Side-chain preferences of a minibinder for an Ignavibacteriota nucleotidyltransferase domain

A phenylalanine, carried on a helix between an arginine and a valine, was the most distinctive residue of the site. The target was a nucleotidyltransferase domain-containing protein from an Ignavibacteriota bacterium, and the binder was a helical protein of 64 residues. All structures and outcomes described here were computed predictions, and none came from an assay.

Target sequence: MERVAPSDDRTATQSATGKRVPSTREEIAAAIISVAKEIGASKAILFGSFARGTEDRRSDVDVVFVQETEERFVQRPDKALRMLYRLIRGRGIDVLIYTPQEFERMLTSGNFFITRVVREGKTLYES

Starting binder: SKSRARVYRLLKNAFKFPSSDEEYRELRRKYPEWKRRFAAIKDDEEALRALLDEIDDYFRAYMQ

The binder's first helix lay across the target's Phe73 and Val74, reaching Asp78 at one end and Asp94, Leu96 and Asn111 towards the other. Its third helix ran from the target's Arg72 to Tyr98 and Glu102. Each round mutated the working design, the best binder up to that point, and was judged against it.

Round 1. Ala40Glu altered a residue of the binder's second helix that had no lasting contact with the target. The prediction was a worse binder. The glutamate also stayed clear of the target, yet binder Lys16 and Ser19 lost their hydrogen bonds to target Asn111. The contacts did not explain this distant effect, and the mutation was dropped.

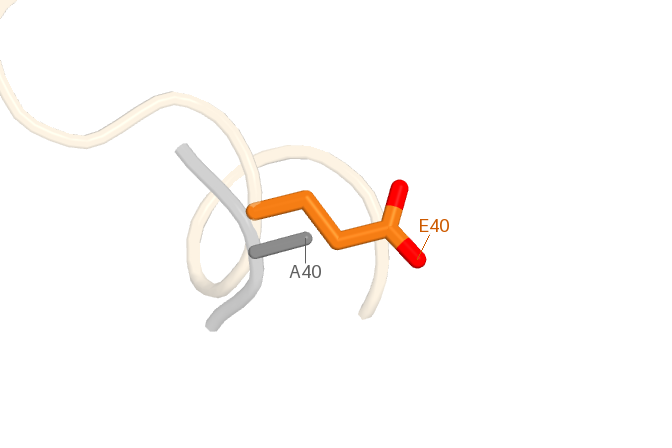
Ala40Glu, with no target residue near enough to draw; in the close-ups the old side chain is gray, the new one orange and the target's residues blue. In every panel, a dashed line is a polar contact in that particular model; the text follows the consensus of the predictions, so the two can differ.

Round 2. Lys16Phe replaced a first-helix lysine that formed a salt bridge with target Asp94, rested against Phe113 and made a backbone hydrogen bond to Asn111. Predicted affinity worsened. The binder adopted a different pose, with the ring against target Leu96 and Phe113 and a backbone hydrogen bond to Tyr98. Lysine, which was kept, probably suited this spot because it offers both a hydrocarbon stem and a positive tip.

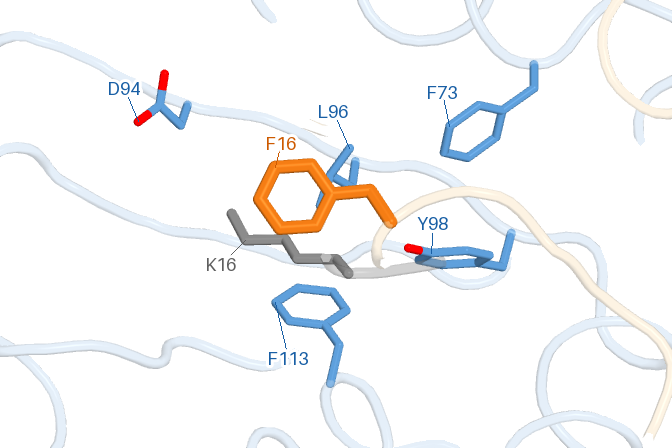
Lys16Phe with target Phe73, Asp94, Leu96, Tyr98 and Phe113.

Round 3. Leu10Val, Phe17Asn and Asp57Tyr were combined. Leu10 had touched target Phe73 and Val74, Phe17 had met Phe73 and bonded through the backbone to Asn111, and Asp57 had paired with Arg72. The modelled variant might well bind less tightly than the working design, and it was discarded. In a shifted pose, the shorter valine reached only Val74, the asparagine touched Phe73 without the Asn111 bond, and the tyrosine found no partner. Any of these losses could have contributed.

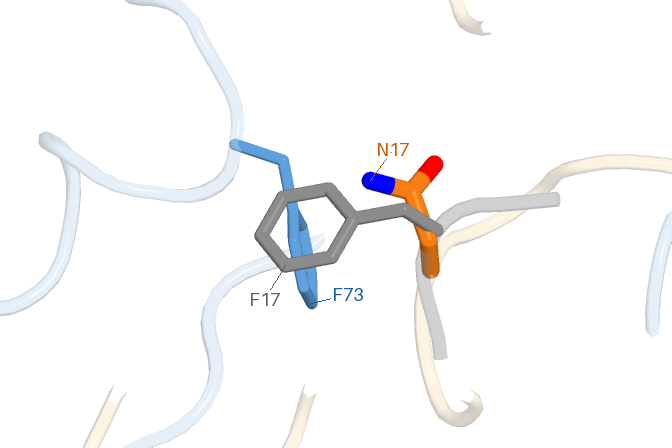
Phe17Asn beside target Phe73, with the old binder laid onto the new pose.

Round 4. Tyr24Asp and Tyr31Leu changed second-helix residues away from the interface, while Asp57Glu lengthened a third-helix partner of target Arg72. The predicted affinity trailed that of the working design, so none was retained. Glu57 did not keep the salt bridge, and the other positions remained out of contact. The cost could equally have come from removing the tyrosines, which may have supported the binder's fold.

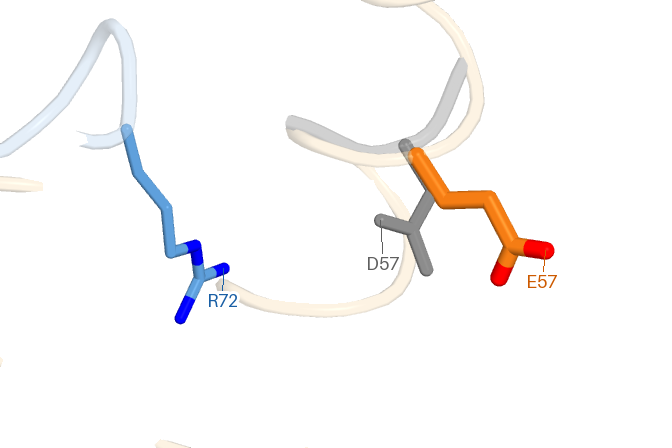
Asp57Glu and target Arg72.

Round 5. Leu10Met altered the residue lying against target Phe73 and Val74, and Met63Ala shortened a third-helix side chain that spanned Phe73, Tyr98 and Glu102. The pair seemed to leave predicted affinity lower and was set aside. Met10 preserved the leucine's contacts, but Ala63 reached only Glu102. Lost cover over the target's aromatic rings was the likelier cause, although neither mutation was tested alone.

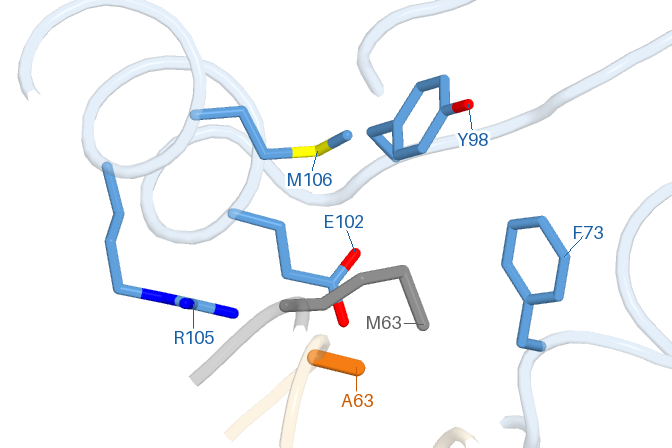
Met63Ala with target Phe73, Tyr98, Glu102, Arg105 and Met106.

Round 6. Pro18Asn changed a binder loop residue with a backbone hydrogen bond to target Asn111, and Tyr24Ala changed one outside the interface. The model gave a worse binder, which was not pursued. Asn18 merely grazed the target, and binder Lys16 also lost its bond to Asn111, although binder Asp53 gained a salt bridge with Arg72. A loosened loop was a plausible cause, as was the repeated removal of Tyr24.

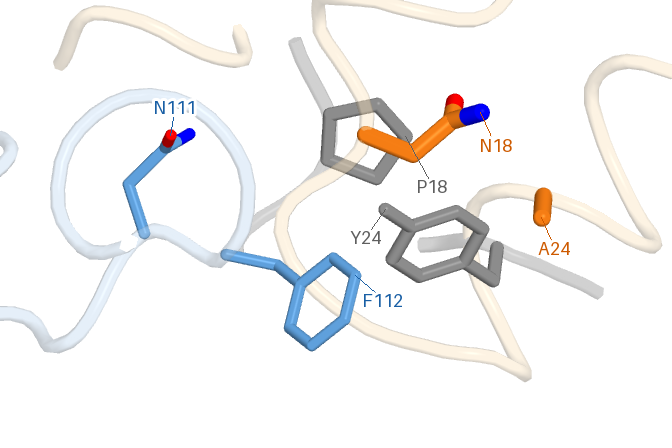
Pro18Asn and Tyr24Ala, shown with target Asn111 and Phe112.

Round 7. Asn13His changed a first-helix residue resting on target Leu96, and Pro18Ala changed the loop residue bonded to Asn111. Predicted affinity improved, and both entered the working design. His13 kept the Leu96 contact and added a hydrogen bond to target Asp94, Ala18 preserved the backbone bond, and binder Lys16 settled against Leu96. Histidine's flat, polar ring plausibly suited neighbouring hydrophobic and acidic residues, but its share of the gain was not isolated.

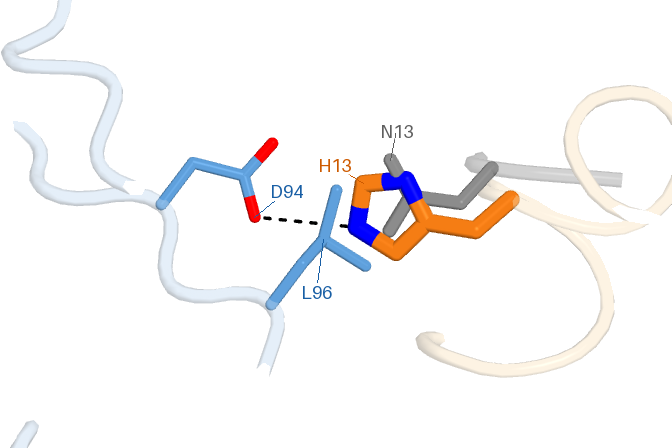
Asn13His with target Asp94 and Leu96.

Round 8. Arg6Tyr replaced a first-helix arginine that lay along target Val74 and Gln75 and formed a salt bridge with Asp78. Taken alone, this mutation was predicted to bind far more tightly than the working design, and it was adopted. The tyrosine lay against Val74, Gln75 and Asp78 and hydrogen-bonded to the aspartate, while binder Arg9 gained contact with target Val74 and Pro77. A rigid ring probably fitted this surface better than a flexible chain, with the hydroxyl still satisfying the acid.

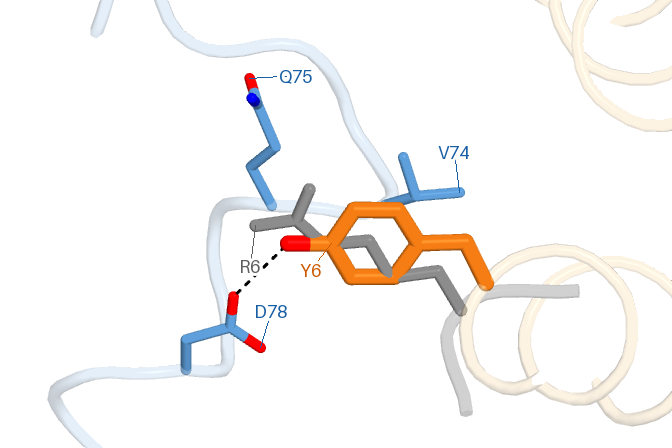
Arg6Tyr with target Val74, Gln75 and Asp78.

Round 9. Pro32Glu, Asp56Gln and Met63Leu were made together. Pro32 lay away from the target, Asp56 paired with target Arg72, and Met63 then touched Phe73 and Glu102. The computed affinity exceeded that of the working design, and all three were carried forward. Gln56 lay against Arg72 and Val74, binder Asp57 took up the salt bridge, and Leu63 reached Tyr98 as well. In the binder's loop, Ala18 gained a backbone-to-backbone hydrogen bond with target Phe112, while Ser19 lost its bonds to Ser109 and Asn111. Closer packing may have helped, though no single mutation could be credited.

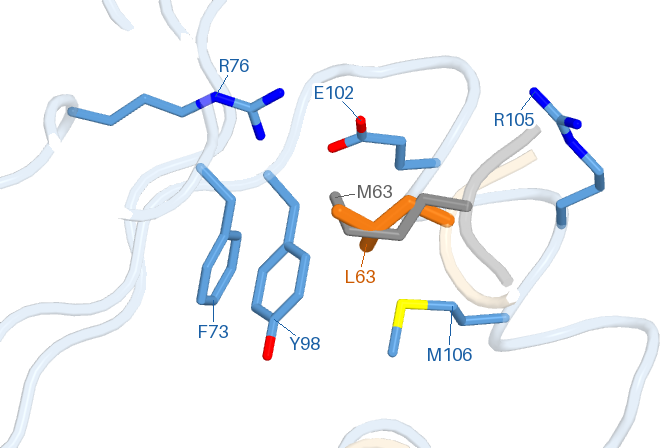
Met63Leu among target Phe73, Arg76, Tyr98, Glu102, Arg105 and Met106.

Round 10. Leu10Val, Ser19Glu and Gln56Lys altered residues touching, respectively, target Phe73 and Val74, Asn111, and Arg72 and Val74. They appeared to leave predicted affinity far lower and were rejected. The variant could not be placed reliably, so its contacts were unknown. Reduced hydrophobic bulk, a crowded loop and a positive charge beside Arg72 were all possible causes.

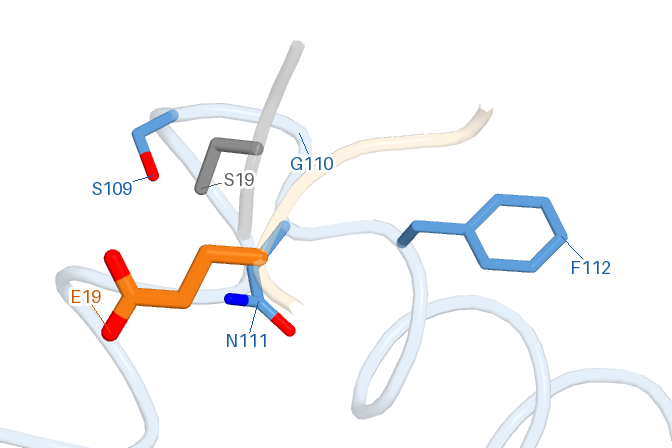
Ser19Glu with target Ser109, Gly110, Asn111 and Phe112.

Round 11. His13Asp, Asp53Glu and Arg60Glu were combined. His13 had engaged target Asp94 and Leu96, Asp53 had only brushed Arg72, and Arg60 had held a like charge near that arginine. Essentially no change in binding was predicted, and the working design stood. Asp13 kept the Leu96 contact but lost the hydrogen bond. Both glutamates formed salt bridges with Arg72, and Glu60 also bonded to the backbone of target Phe73. Gains there may have offset the placing of an acid next to Asp94.

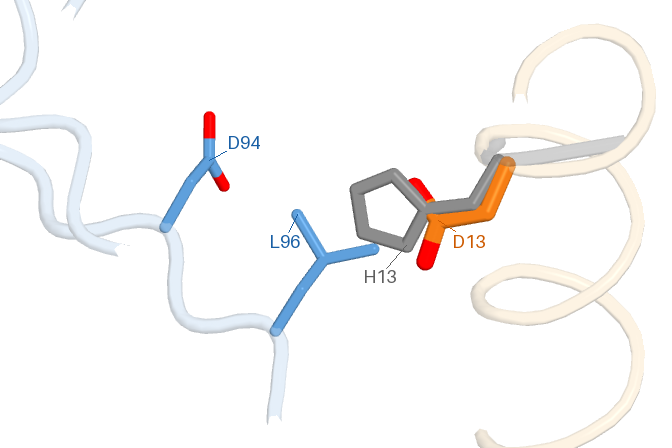
His13Asp with target Asp94 and Leu96.

Round 12. Phe17Lys and Leu63Lys replaced hydrophobic residues that both touched target Phe73; the first also bonded to Asn111, and the second reached Tyr98 and Glu102. Predicted affinity worsened sharply, and the variant was abandoned. No dependable binding pose emerged. Bringing charges onto an aromatic patch was probably costly, even with Glu102 nearby.

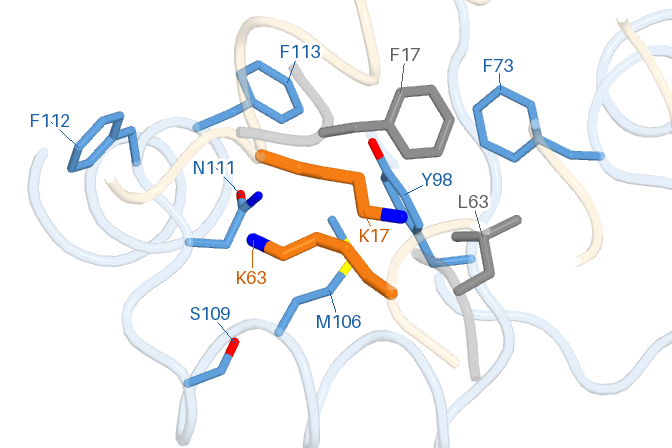
Leu63Lys and Phe17Lys laid onto the earlier design's pose, with target residues including Phe73, Tyr98, Met106 and Asn111.

Round 13. Phe17Leu, Asp21Glu and Asp57Glu changed, in turn, the residue meeting target Phe73 and Asn111, one at the fringe of Phe112, and a partner of Arg72. The modelled variant might well bind more tightly, and it became the working design. Leu17 kept the backbone bond to Asn111 but left Phe73, Glu21 remained marginal, and Glu57 gave up the salt bridge. Elsewhere, binder Ser19 bonded to target Ser109, Leu52 met Val74, and Gln56 traded its packing against Val74 for a hydrogen bond to that residue's backbone. The gain may have come from this resettling, since the mutated residues added no contacts.

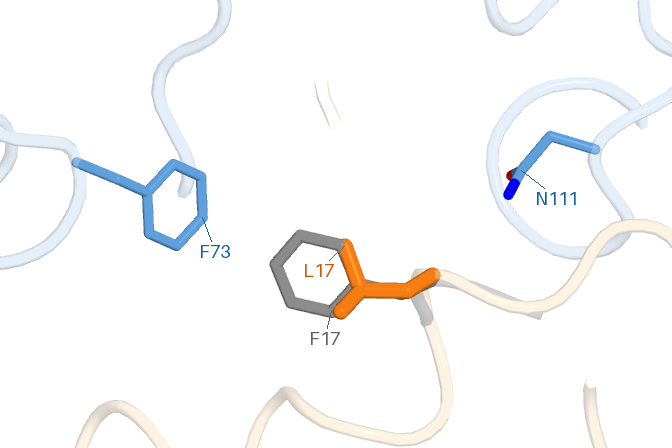
Phe17Leu with target Phe73 and Asn111.

Round 14. Ser19Lys replaced the loop serine that hydrogen-bonded to target Ser109 and rested against Asn111. Its predicted affinity fell far short of the working design's, so the serine stayed. The lysine only skimmed Ser109. Binder Leu17 gained contact with target Phe73 but lost its bond to Asn111, Ala18 lost its bond to Phe112, and Asp53 parted from Arg72. A long, charged side chain probably prevented the binder's loop from seating closely, which would also fit the Ser19Glu variant.

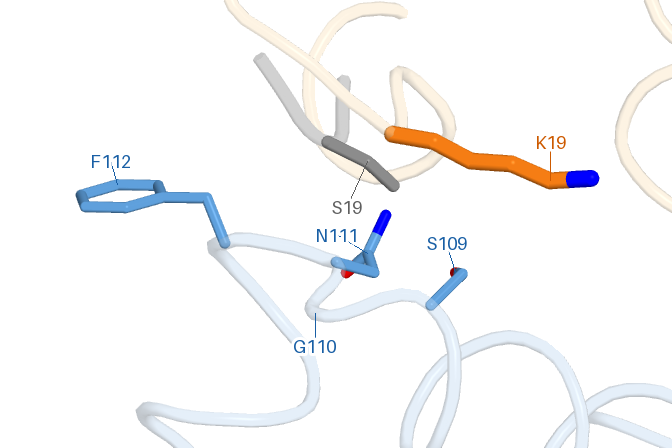
Ser19Lys with target Ser109, Gly110, Asn111 and Phe112.

Round 15. Leu10Asn, Glu21Asp and Leu63Arg were introduced together. Leu10 had covered target Phe73 and Val74, Glu21 had scarcely reached Phe112, and Leu63 had touched Phe73, Tyr98, Glu102 and Met106. The set seemed to leave predicted affinity much lower and was dropped. The model found no convincing placement, most likely because polar groups had replaced leucines on either side of Phe73.

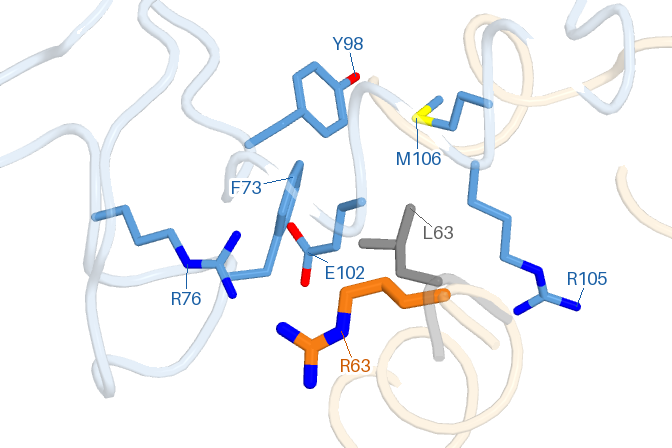
Leu63Arg laid onto the earlier design's pose, with target Phe73, Arg76, Tyr98, Glu102, Arg105 and Met106.

Round 16. Tyr6Leu, Leu10Ile and Leu63Arg altered the tyrosine engaging target Val74, Gln75 and Asp78, together with the same two leucines beside Phe73. The prediction was a far worse binder, and the working design was retained. The pose was again too uncertain to interpret. Arginine at position 63 was a recurring suspect, but leucine could not supply the tyrosine's hydrogen bond, and isoleucine's branching may have changed the fit.

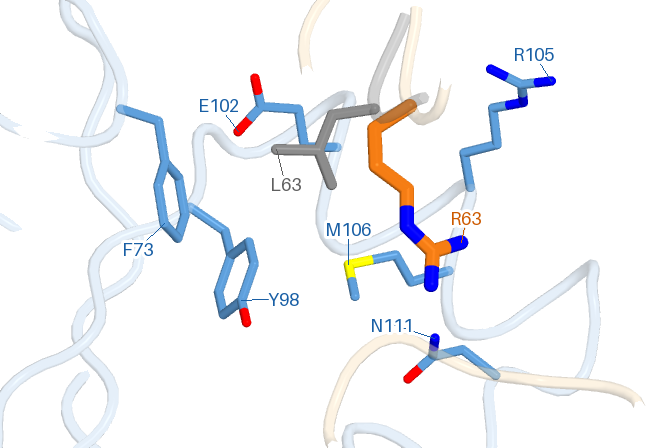
Leu63Arg laid onto the earlier design's pose, with target Phe73, Tyr98, Glu102, Arg105, Met106 and Asn111.

The best design overall came from round 13. It was predicted to bind far better than the starting binder, with a confidently modelled interface, and it carried Arg6Tyr, Asn13His, Phe17Leu, Pro18Ala, Asp21Glu, Pro32Glu, Asp56Gln, Asp57Glu and Met63Leu.

Final binder: SKSRAYVYRLLKHAFKLASSEEEYRELRRKYEEWKRRFAAIKDDEEALRALLDEIQEYFRAYLQ

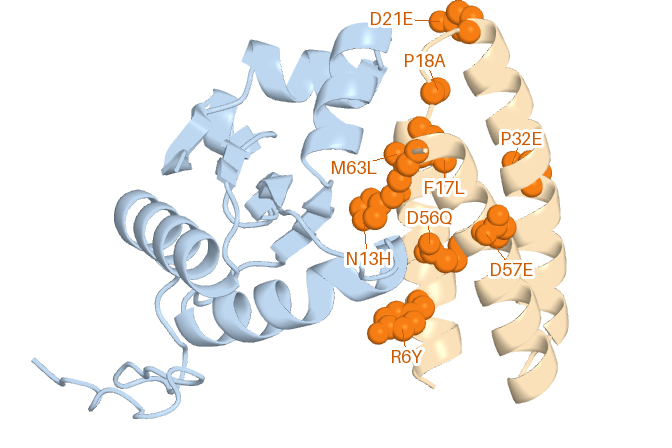
The final complex, with the target pale blue, the binder pale orange and the side chains that differ from the start as orange spheres.

The predictions favored hydrophobic cover for the target's Phe73 and Val74, supplied by binder Leu10, Leu52, Phe59 and Leu63. Every variant with a small or positively charged residue at position 63, or with Leu10 replaced, fared worse, though always alongside other mutations. The clearest isolated gain came from tyrosine at binder position 6, which combined packing with a hydrogen bond to target Asp78, an acid also paired with binder Arg9.

Near target Asp94 and Leu96, the predictions favored side chains with both polar and nonpolar character, namely histidine at binder position 13 and lysine rather than phenylalanine at 16, with Lys12 supplying a salt bridge. Along target Ser109 to Phe112, they favored backbone hydrogen bonds from binder positions 16 to 18, with leucine at 17, alanine at 18 and a small serine at 19. Target Arg72 was served by binder Asp53 and Gln56, and adding salt bridges there brought no net gain in the combination tried. The features to avoid, on these predictions, were positive charges against the Phe73 patch, long charged residues at position 19 and, less certainly, the loss of binder Tyr24 outside the interface.